Redesigning a minibinder against a Kocuria PTS glucose subfamily IIA subunit

The binder covers a patch of the target where short helices and loops border several strands. Methionine, valine, proline and phenylalanine make much of this surface nonpolar, with aspartates, histidines and a lysine among them. The target is the IIA subunit of a glucose subfamily phosphotransferase system (PTS) from Kocuria, and the binder is an 88-residue helical protein. All structures and outcomes here are computer predictions, untested by experiment.

Target sequence: MSLQIRVPFAGRIMGLDEVPDPVFAQGMVGAGLALMPADDAATVEVVAPVAGTVLKAMPHAIALIAEDGTGILVHVGLDTVGLKGRGFEVLVEKKQAVQPGDPMLRVDAAVVREAGLSLCTPVVAMDTAPERLELEAAAGAHVEALGPLFALQPAP

Starting binder: KSISERLQRLARLIREFAKNPQLFVKFSDTIYFIIGLITGDEKFMAKLKKYFDKVKKDILEGRENAEETLEDLVKFIEKYADEKEKLE

A model of the two together, with the target as the first chain:
């Protein structure tokens, strides 16, 4: 049974290896894709990409434990922890159960852009080999919230 | 990958930033967050935060000892990783 990961907000797909942050690009976290919201987005509404339980909720990042035990990280922006929560509203808390589409974060894109920071958002299956991913969105493609992003094959 | 192996990889990445300390400032908060997810160890993370904050402060203030404090941070992570390997 594969685990379906859905798009957490509308945007443009980037390969994870194209993210200008070596923690993500070098696979230190796991395998996945990244998303960039539209240049003119005023607000980014980040929704749960999979059913699960919140492992950790920070203004710039939410980690979920999916039904199969896989950690799924949505890390909004690069260097955005430096904003100390400015521009971010956390809508979930640790141990909260979520379903795909449940709101998790609301981001004021102007605050992030005015700080000179990127909204590039890695979506990563933690501690997961790339061979387990079945990509469902191509780099450069525009995608809508809840559309297919990638599936995880069962662990062998 | 074991917790030890994952922490050792992150420690090596941090050590590489000694050649360009501004990269530590840029990426350190992501690394700290990820170590927290990997370890789930609140006591370790509280101590680790002090090392991260010290290195960032030294780099941002242009202090001569910044490379030394960065190496102290790396060794702290490596020591923890080694201890986890021995327990498991």

Each round changes the binder and compares the result with the parent sequence, the best design up to that point.

Round 1. Problem: F17W replaces a helix 1 phenylalanine that grazes target Pro22, and D82N replaces a helix 4 aspartate with no lasting target contact. Is the pair a predicted upgrade? Solution: Yes, an upgrade, and both changes enter the parent sequence. Trp17 brushes target Pro22 and Val23, while Asn82 stays out of contact. Binder Thr30 gains a hydrogen bond to target Asp21, and binder Leu13 loses its packing against Pro22. The larger ring may cover the nonpolar surface better, but neither change can be credited alone.

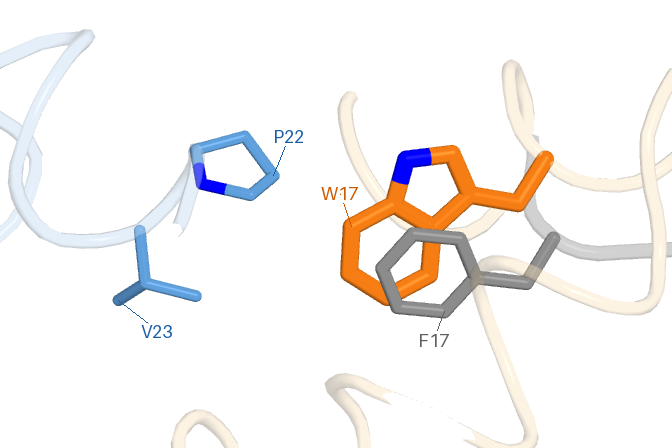
F17W beside target Pro22 and Val23, with the old side chain gray, the new one orange and target residues blue. Throughout, dashed lines are the polar contacts of just the one model drawn; the text goes by what most predictions agree on, which may be fewer bonds.

Round 2. Problem: Leu13 in binder helix 1 rests on target Val23 and Met28, and Ile34 in helix 2 rests on target Val29. Are L13V and I34V together predicted to be deleterious to binding? Solution: Yes, deleterious, so the parent stays. Val13 keeps Met28 but no longer reaches Val23, while Val34 still meets Val29. Each side chain is one carbon smaller, which probably loosens the nonpolar packing, though their shares of the loss are unknown.

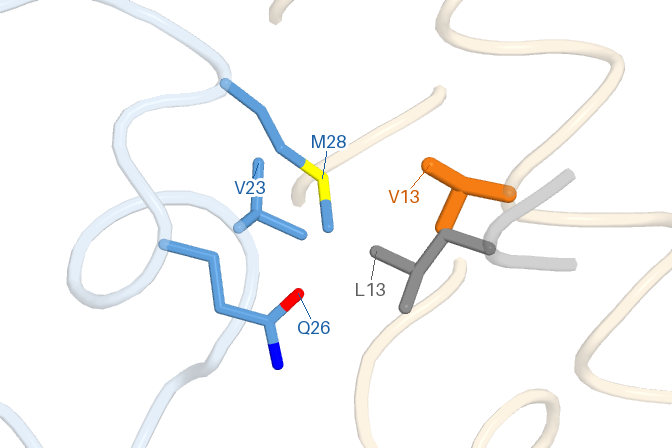
L13V with target Val23, Gln26 and Met28.

Round 3. Problem: Binder Phe27, in helix 2, lies across target Pro20, Asp21 and Pro22. Can you tell whether F27T, combined with I34V over target Val29, improves or worsens predicted binding? Solution: It worsens it, and the pair is dropped. Thr27 meets Pro22 and Val23 but leaves Pro20 and Asp21, and Val34 only skims Val29. Binder Trp17 settles against Val23. Losing the broad ring may matter, but I34V appears in both this pair and the previous one and could contribute to each loss.

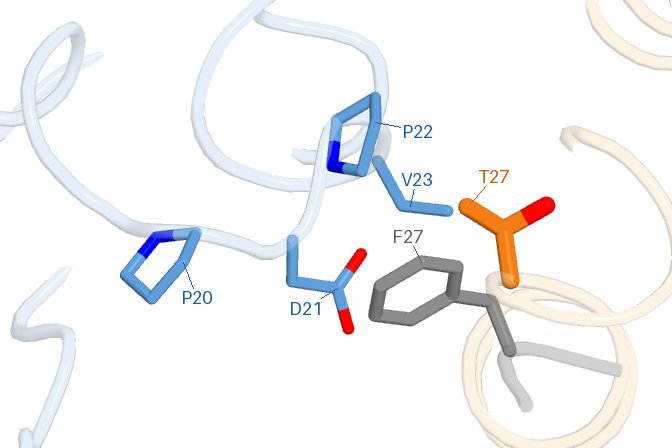
F27T with target Pro20, Asp21, Pro22 and Val23.

Round 4. Problem: Lys1, at the binder's N-terminus, hydrogen-bonds to target Asp127 through the backbone. If the binder carried K1S, would its predicted binding get stronger? Solution: Yes, it would, and Ser1 joins the parent sequence. The backbone bond remains and serine adds a second hydrogen bond to Asp127, although binder Arg9 loses its packing on target Met28. A short hydroxyl side chain seems better placed to meet this carboxylate than a long, flexible lysine.

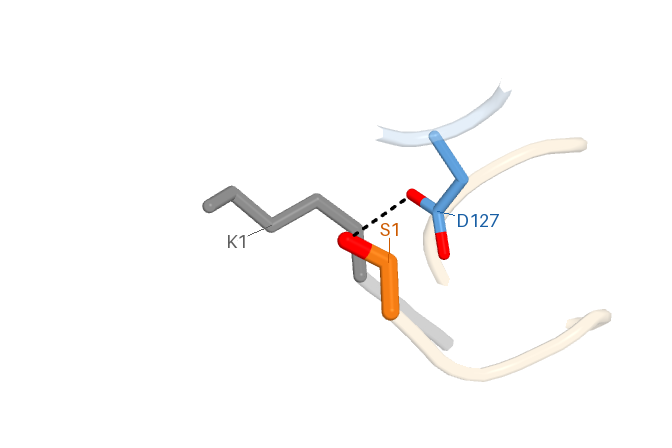
K1S with target Asp127.

Round 5. Problem: F27Y adds a hydroxyl to the binder ring that covers target Pro20, Asp21 and Pro22. Is the prediction a gain, a loss or no change? Solution: Essentially no change, so Phe27 stays. Tyr27 lies against Asp21 and Pro22, though not Pro20. The ring probably does much the same job, and the hydroxyl finds no hydrogen-bond partner on the target.

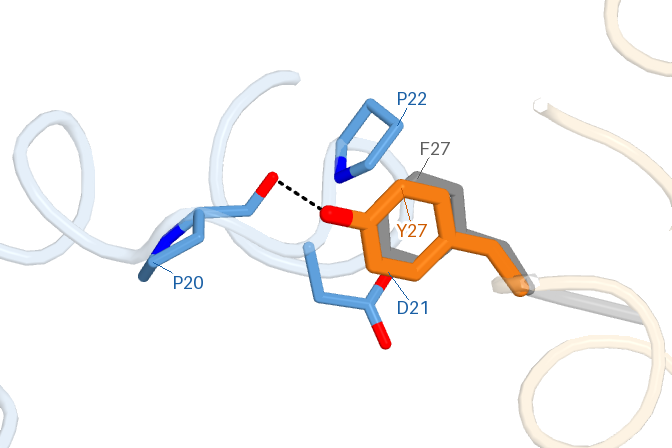
F27Y with target Pro20, Asp21 and Pro22.

Round 6. Problem: Binder Ser1 makes two hydrogen bonds to target Asp127. Binder Asp29, in helix 2, leans on target Val81 near the like charge of target Asp79. Is S1L with D29G a predicted upgrade? Solution: No, a downgrade, and neither is kept. Leu1 retains only the backbone bond, Gly29 has little contact with Val81, and binder Arg9 returns to target Met28. The missing hydroxyl, the lost packing and glycine's tendency to destabilize helices are all plausible causes.

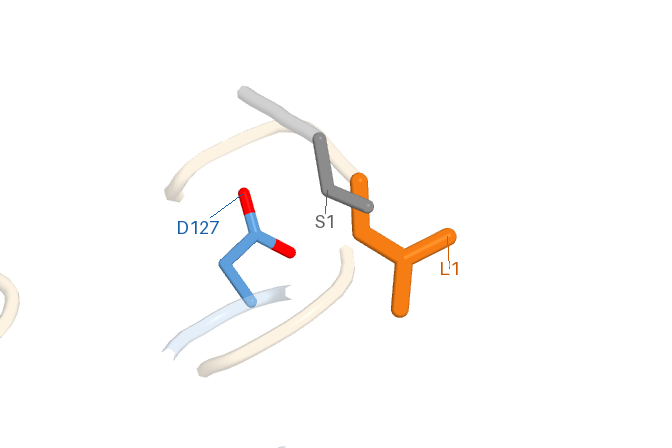
S1L with target Asp127.

Round 7. Problem: Arg6 in binder helix 1 lies against target Asp127, and Lys26 in helix 2 just reaches target Asp79. Are R6F and K26Q together predicted to be deleterious? Solution: Yes, severely, and the parent stands. Phe6 rests on target Met28, and Gln26 hydrogen-bonds to Asp79. Binder Ser1 loses both bonds to Asp127, while binder Ser2 gains one. Binder Arg9 gains packing on Met28 and a bond to the backbone of target Gln26. Removing two positive charges near aspartates may outweigh these new contacts, but the changes cannot be judged separately.

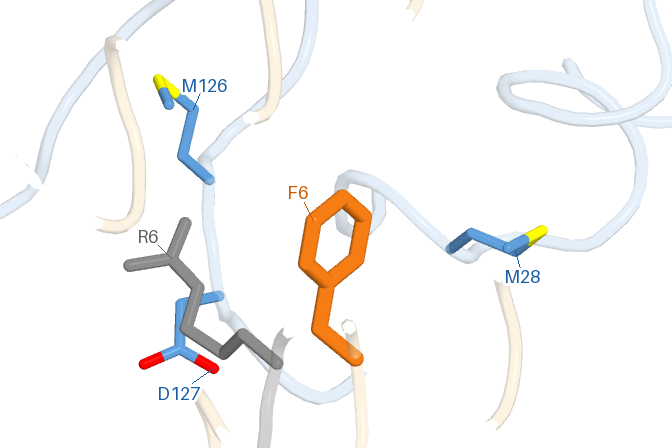
R6F with target Met28, Met126 and Asp127.

Round 8. Problem: Glu68, in binder helix 4, has no persistent contact with the target. Does E68Q improve or worsen predicted binding? Solution: Neither; it looks neutral and is not adopted. Gln68 also stays clear of the target, so removing this charge probably leaves the interface undisturbed.

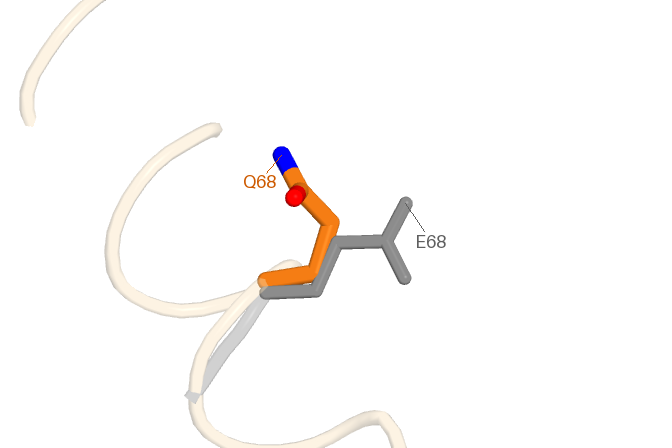
E68Q, with no target residue near enough to be drawn.

Round 9. Problem: Binder Asp29 touches target Val81 and sits close to the negative charge of target Asp79. If the binder carried D29R, would its predicted binding get stronger? Solution: No, it would stay about the same, and Asp29 remains. Arg29 keeps the Val81 contact and forms a salt bridge with Asp79. Surface salt bridges compete with water and restrict flexible side chains, which may explain why this one brings no clear benefit.

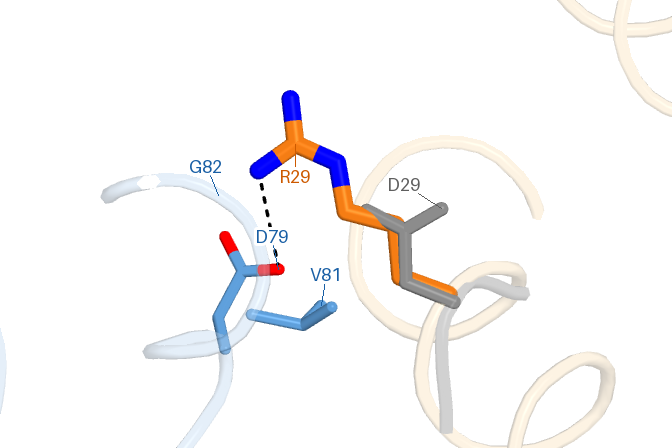
D29R with target Asp79, Val81 and Gly82.

Round 10. Problem: D29E lengthens the same binder side chain, beside target Val81 and Asp79, while keeping its charge. Is the prediction a gain, a loss or no change? Solution: No real change, so the parent is retained. Glu29 still rests on Val81, and the close approach of like charges disappears. With aspartate, glutamate and arginine performing alike, charge seems to matter little here.

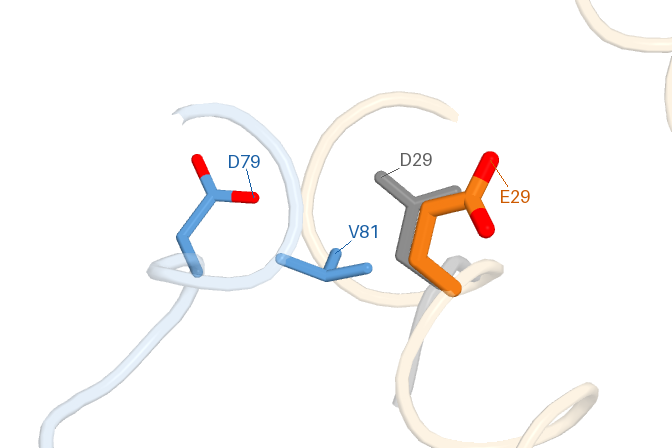
D29E with target Asp79 and Val81.

Round 11. Problem: F27L puts a branched aliphatic side chain in place of the binder ring over target Pro20, Asp21 and Pro22. Is it a predicted upgrade? Solution: No, a large downgrade, and it is discarded. Like threonine earlier, Leu27 meets Pro22 and Val23 and leaves Pro20 and Asp21. Binder Ile31 loses target Val23, while binder Trp17 gains it and binder Lys26 forms a salt bridge with target Asp79. Since tyrosine is tolerated, the site appears to need a flat aromatic face, which stacks well against proline.

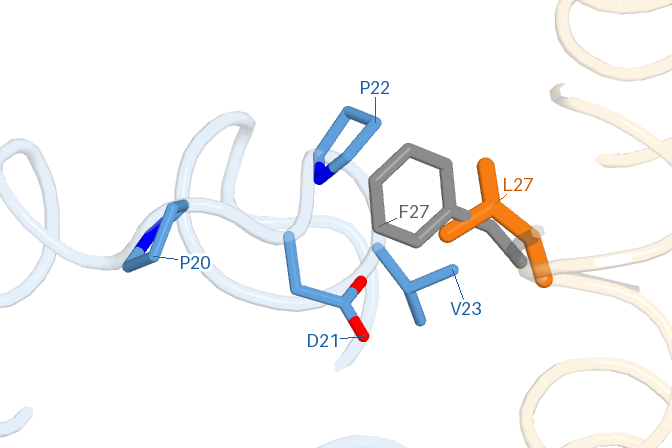
F27L with target Pro20, Asp21, Pro22 and Val23.

Round 12. Problem: Binder Arg6 lies against target Asp127. Is R6N predicted to be deleterious to binding? Solution: No, it is roughly neutral, and Arg6 stays. Asn6 hydrogen-bonds to Asp127, which suggests that an uncharged polar partner is enough. Lost charge at this position alone is therefore unlikely to explain round 7.

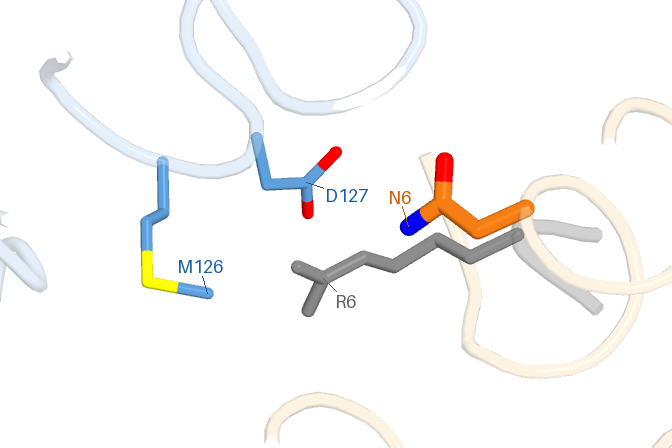
R6N with target Met126 and Asp127.

Round 13. Problem: Binder Lys26 makes only glancing contact with target Asp79. Does K26Y improve or worsen predicted binding? Solution: It worsens it, so the lysine is kept. Tyr26 touches Asp79 just as lightly, and the contacts do not explain the loss. A longer-range attraction between lysine and aspartate is one possibility, consistent with the round that includes K26Q.

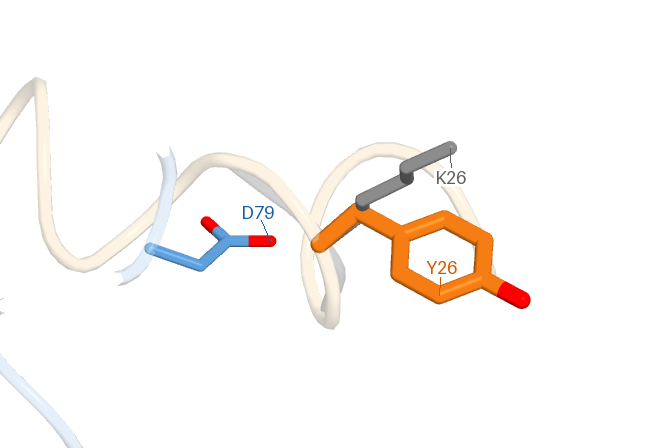
K26Y with target Asp79.

Round 14. Problem: Leu37, in binder helix 2, nestles against target Lys56, Ala63, Leu73 and Met126. If the binder carried L37Q, would its predicted binding get stronger? Solution: No, it would weaken sharply, and the change is rejected. The variant has no reliable predicted placement on the target, so its contacts cannot be described. A polar amide probably fits poorly in this largely nonpolar site, where it would shed water without finding good hydrogen-bond partners.

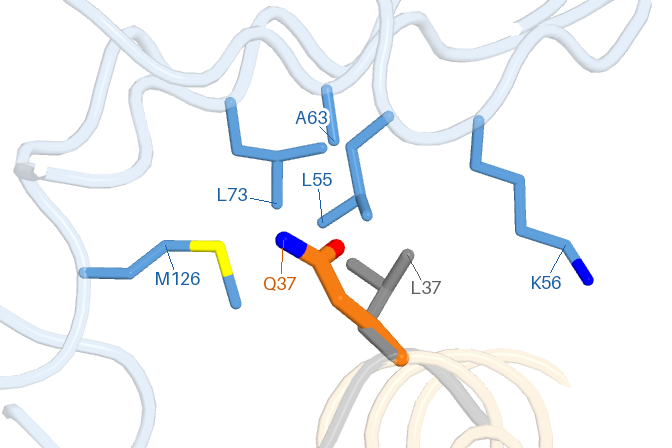
L37Q, overlaid on the parent's pose, with target Leu55, Lys56, Ala63, Leu73 and Met126.

Round 15. Problem: Arg9, in binder helix 1, lightly touches target Met28 and Asp127. Is R9I a predicted gain, a loss or no change? Solution: A large loss, and Arg9 stays. Ile9 sits against Met28 and no longer reaches Asp127. The contacts hardly account for so large a drop, though the arginine may supply useful positive charge near that aspartate.

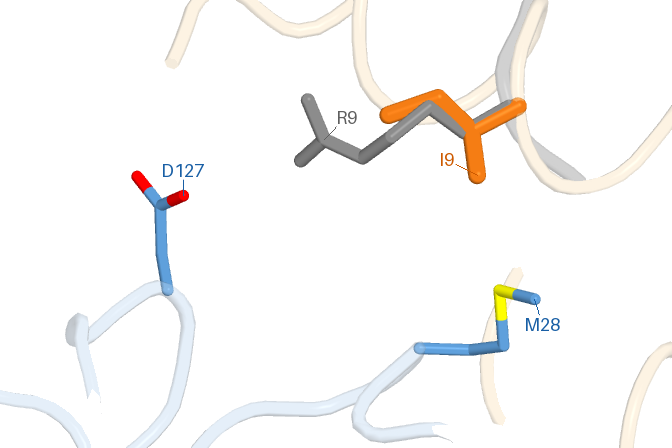
R9I with target Met28 and Asp127.

Round 16. Problem: Thr30, in binder helix 2, hydrogen-bonds to target Asp21 and fits against Asp21, Val23 and Phe24. Is T30L a predicted upgrade? Solution: No, a downgrade, and the parent is unchanged. Leu30 keeps Val23 and Phe24 but loses Asp21, and binder Phe27 loses target Pro20. Threonine likely suits this mixed site because it offers a hydroxyl to the carboxylate and a methyl group to the nonpolar neighbors.

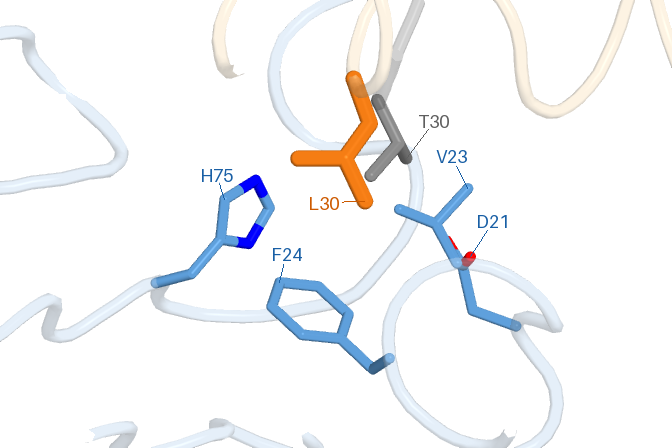
T30L with target Asp21, Val23, Phe24 and His75.

Round 17. Problem: Ile31, in binder helix 2, presses against target Val23. Is I31A predicted to be deleterious to binding? Solution: No; it is advantageous, and Ala31 enters the parent sequence. Alanine only grazes Val23, but binder Trp17 now rests on Val23 and binder Leu13 regains target Pro22. The smaller side chain may let helix 1 settle closer, and alanine also favors helix formation.

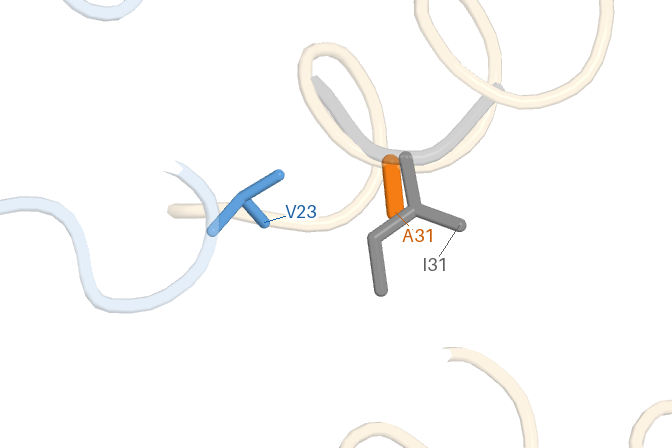
I31A with target Val23.

Round 18. Problem: Binder Phe27 still covers target Pro20, Asp21 and Pro22, while Lys57 in binder helix 3 has no lasting target contact. Does F27Y with K57S improve or worsen predicted binding? Solution: Neither; the pair looks neutral and is not adopted. Tyr27 keeps all three contacts, and Ser57 stays off the target. This agrees with the earlier sign that either aromatic ring can serve.

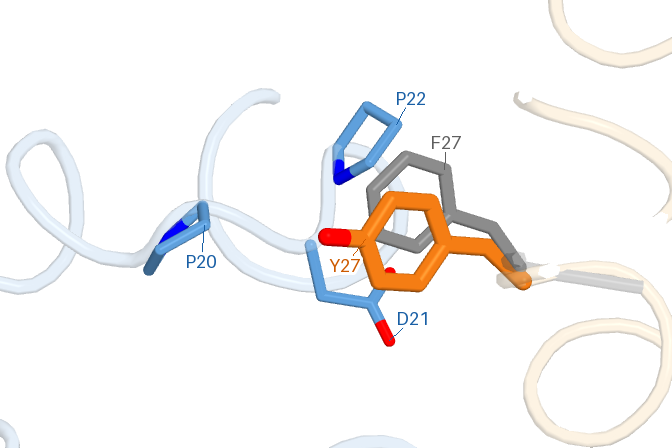
F27Y with target Pro20, Asp21 and Pro22.

The best design overall comes from round 17 and carries K1S, F17W, I31A and D82N. It is predicted to bind far better than the starting binder, with a confidently modelled interface.

Final binder: SSISERLQRLARLIREWAKNPQLFVKFSDTAYFIIGLITGDEKFMAKLKKYFDKVKKDILEGRENAEETLEDLVKFIEKYANEKEKLE

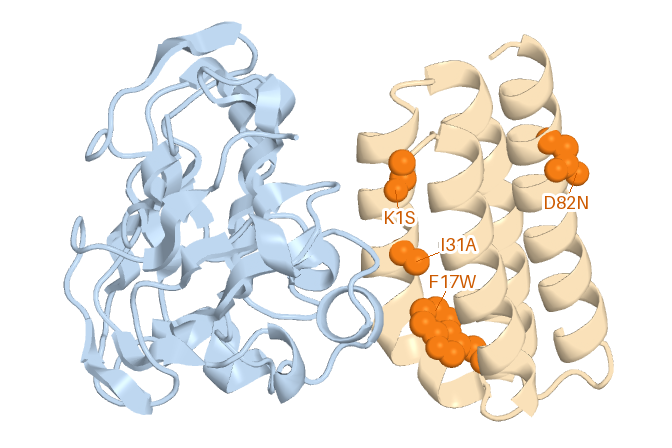
The final complex, with the target pale blue, the binder pale orange and the side chains that differ from the start as orange spheres.

On this target, the predictions favor a nonpolar center with well-placed polar partners around it. Binder helix 2 supplies an aromatic ring at position 27 for target Pro20 through Pro22, a threonine at 30 for target Asp21, Val23 and Phe24, and a leucine at 37 for target Lys56, Leu73 and Met126. Binder Phe33 lies against target Lys56, His60, Ala61, Leu73 and His75, and binder Leu10 against target Met28, but neither is tested. Binder Leu13, Trp17 and Ile34 complete the nonpolar cover, though each is changed only in combination. Position 31 does better with alanine than isoleucine, apparently leaving room for its neighbors.

Near the target's aspartates, the predictions favor serine at binder position 1, arginine or asparagine at 6, arginine at 9 and lysine at 26, while position 29 accepts either charge. They argue against replacing the ring at 27 with leucine, making 37 polar, removing the hydroxyl at 30, or trading the basic residues at 9 and 26 for hydrophobic ones, however light their contacts look.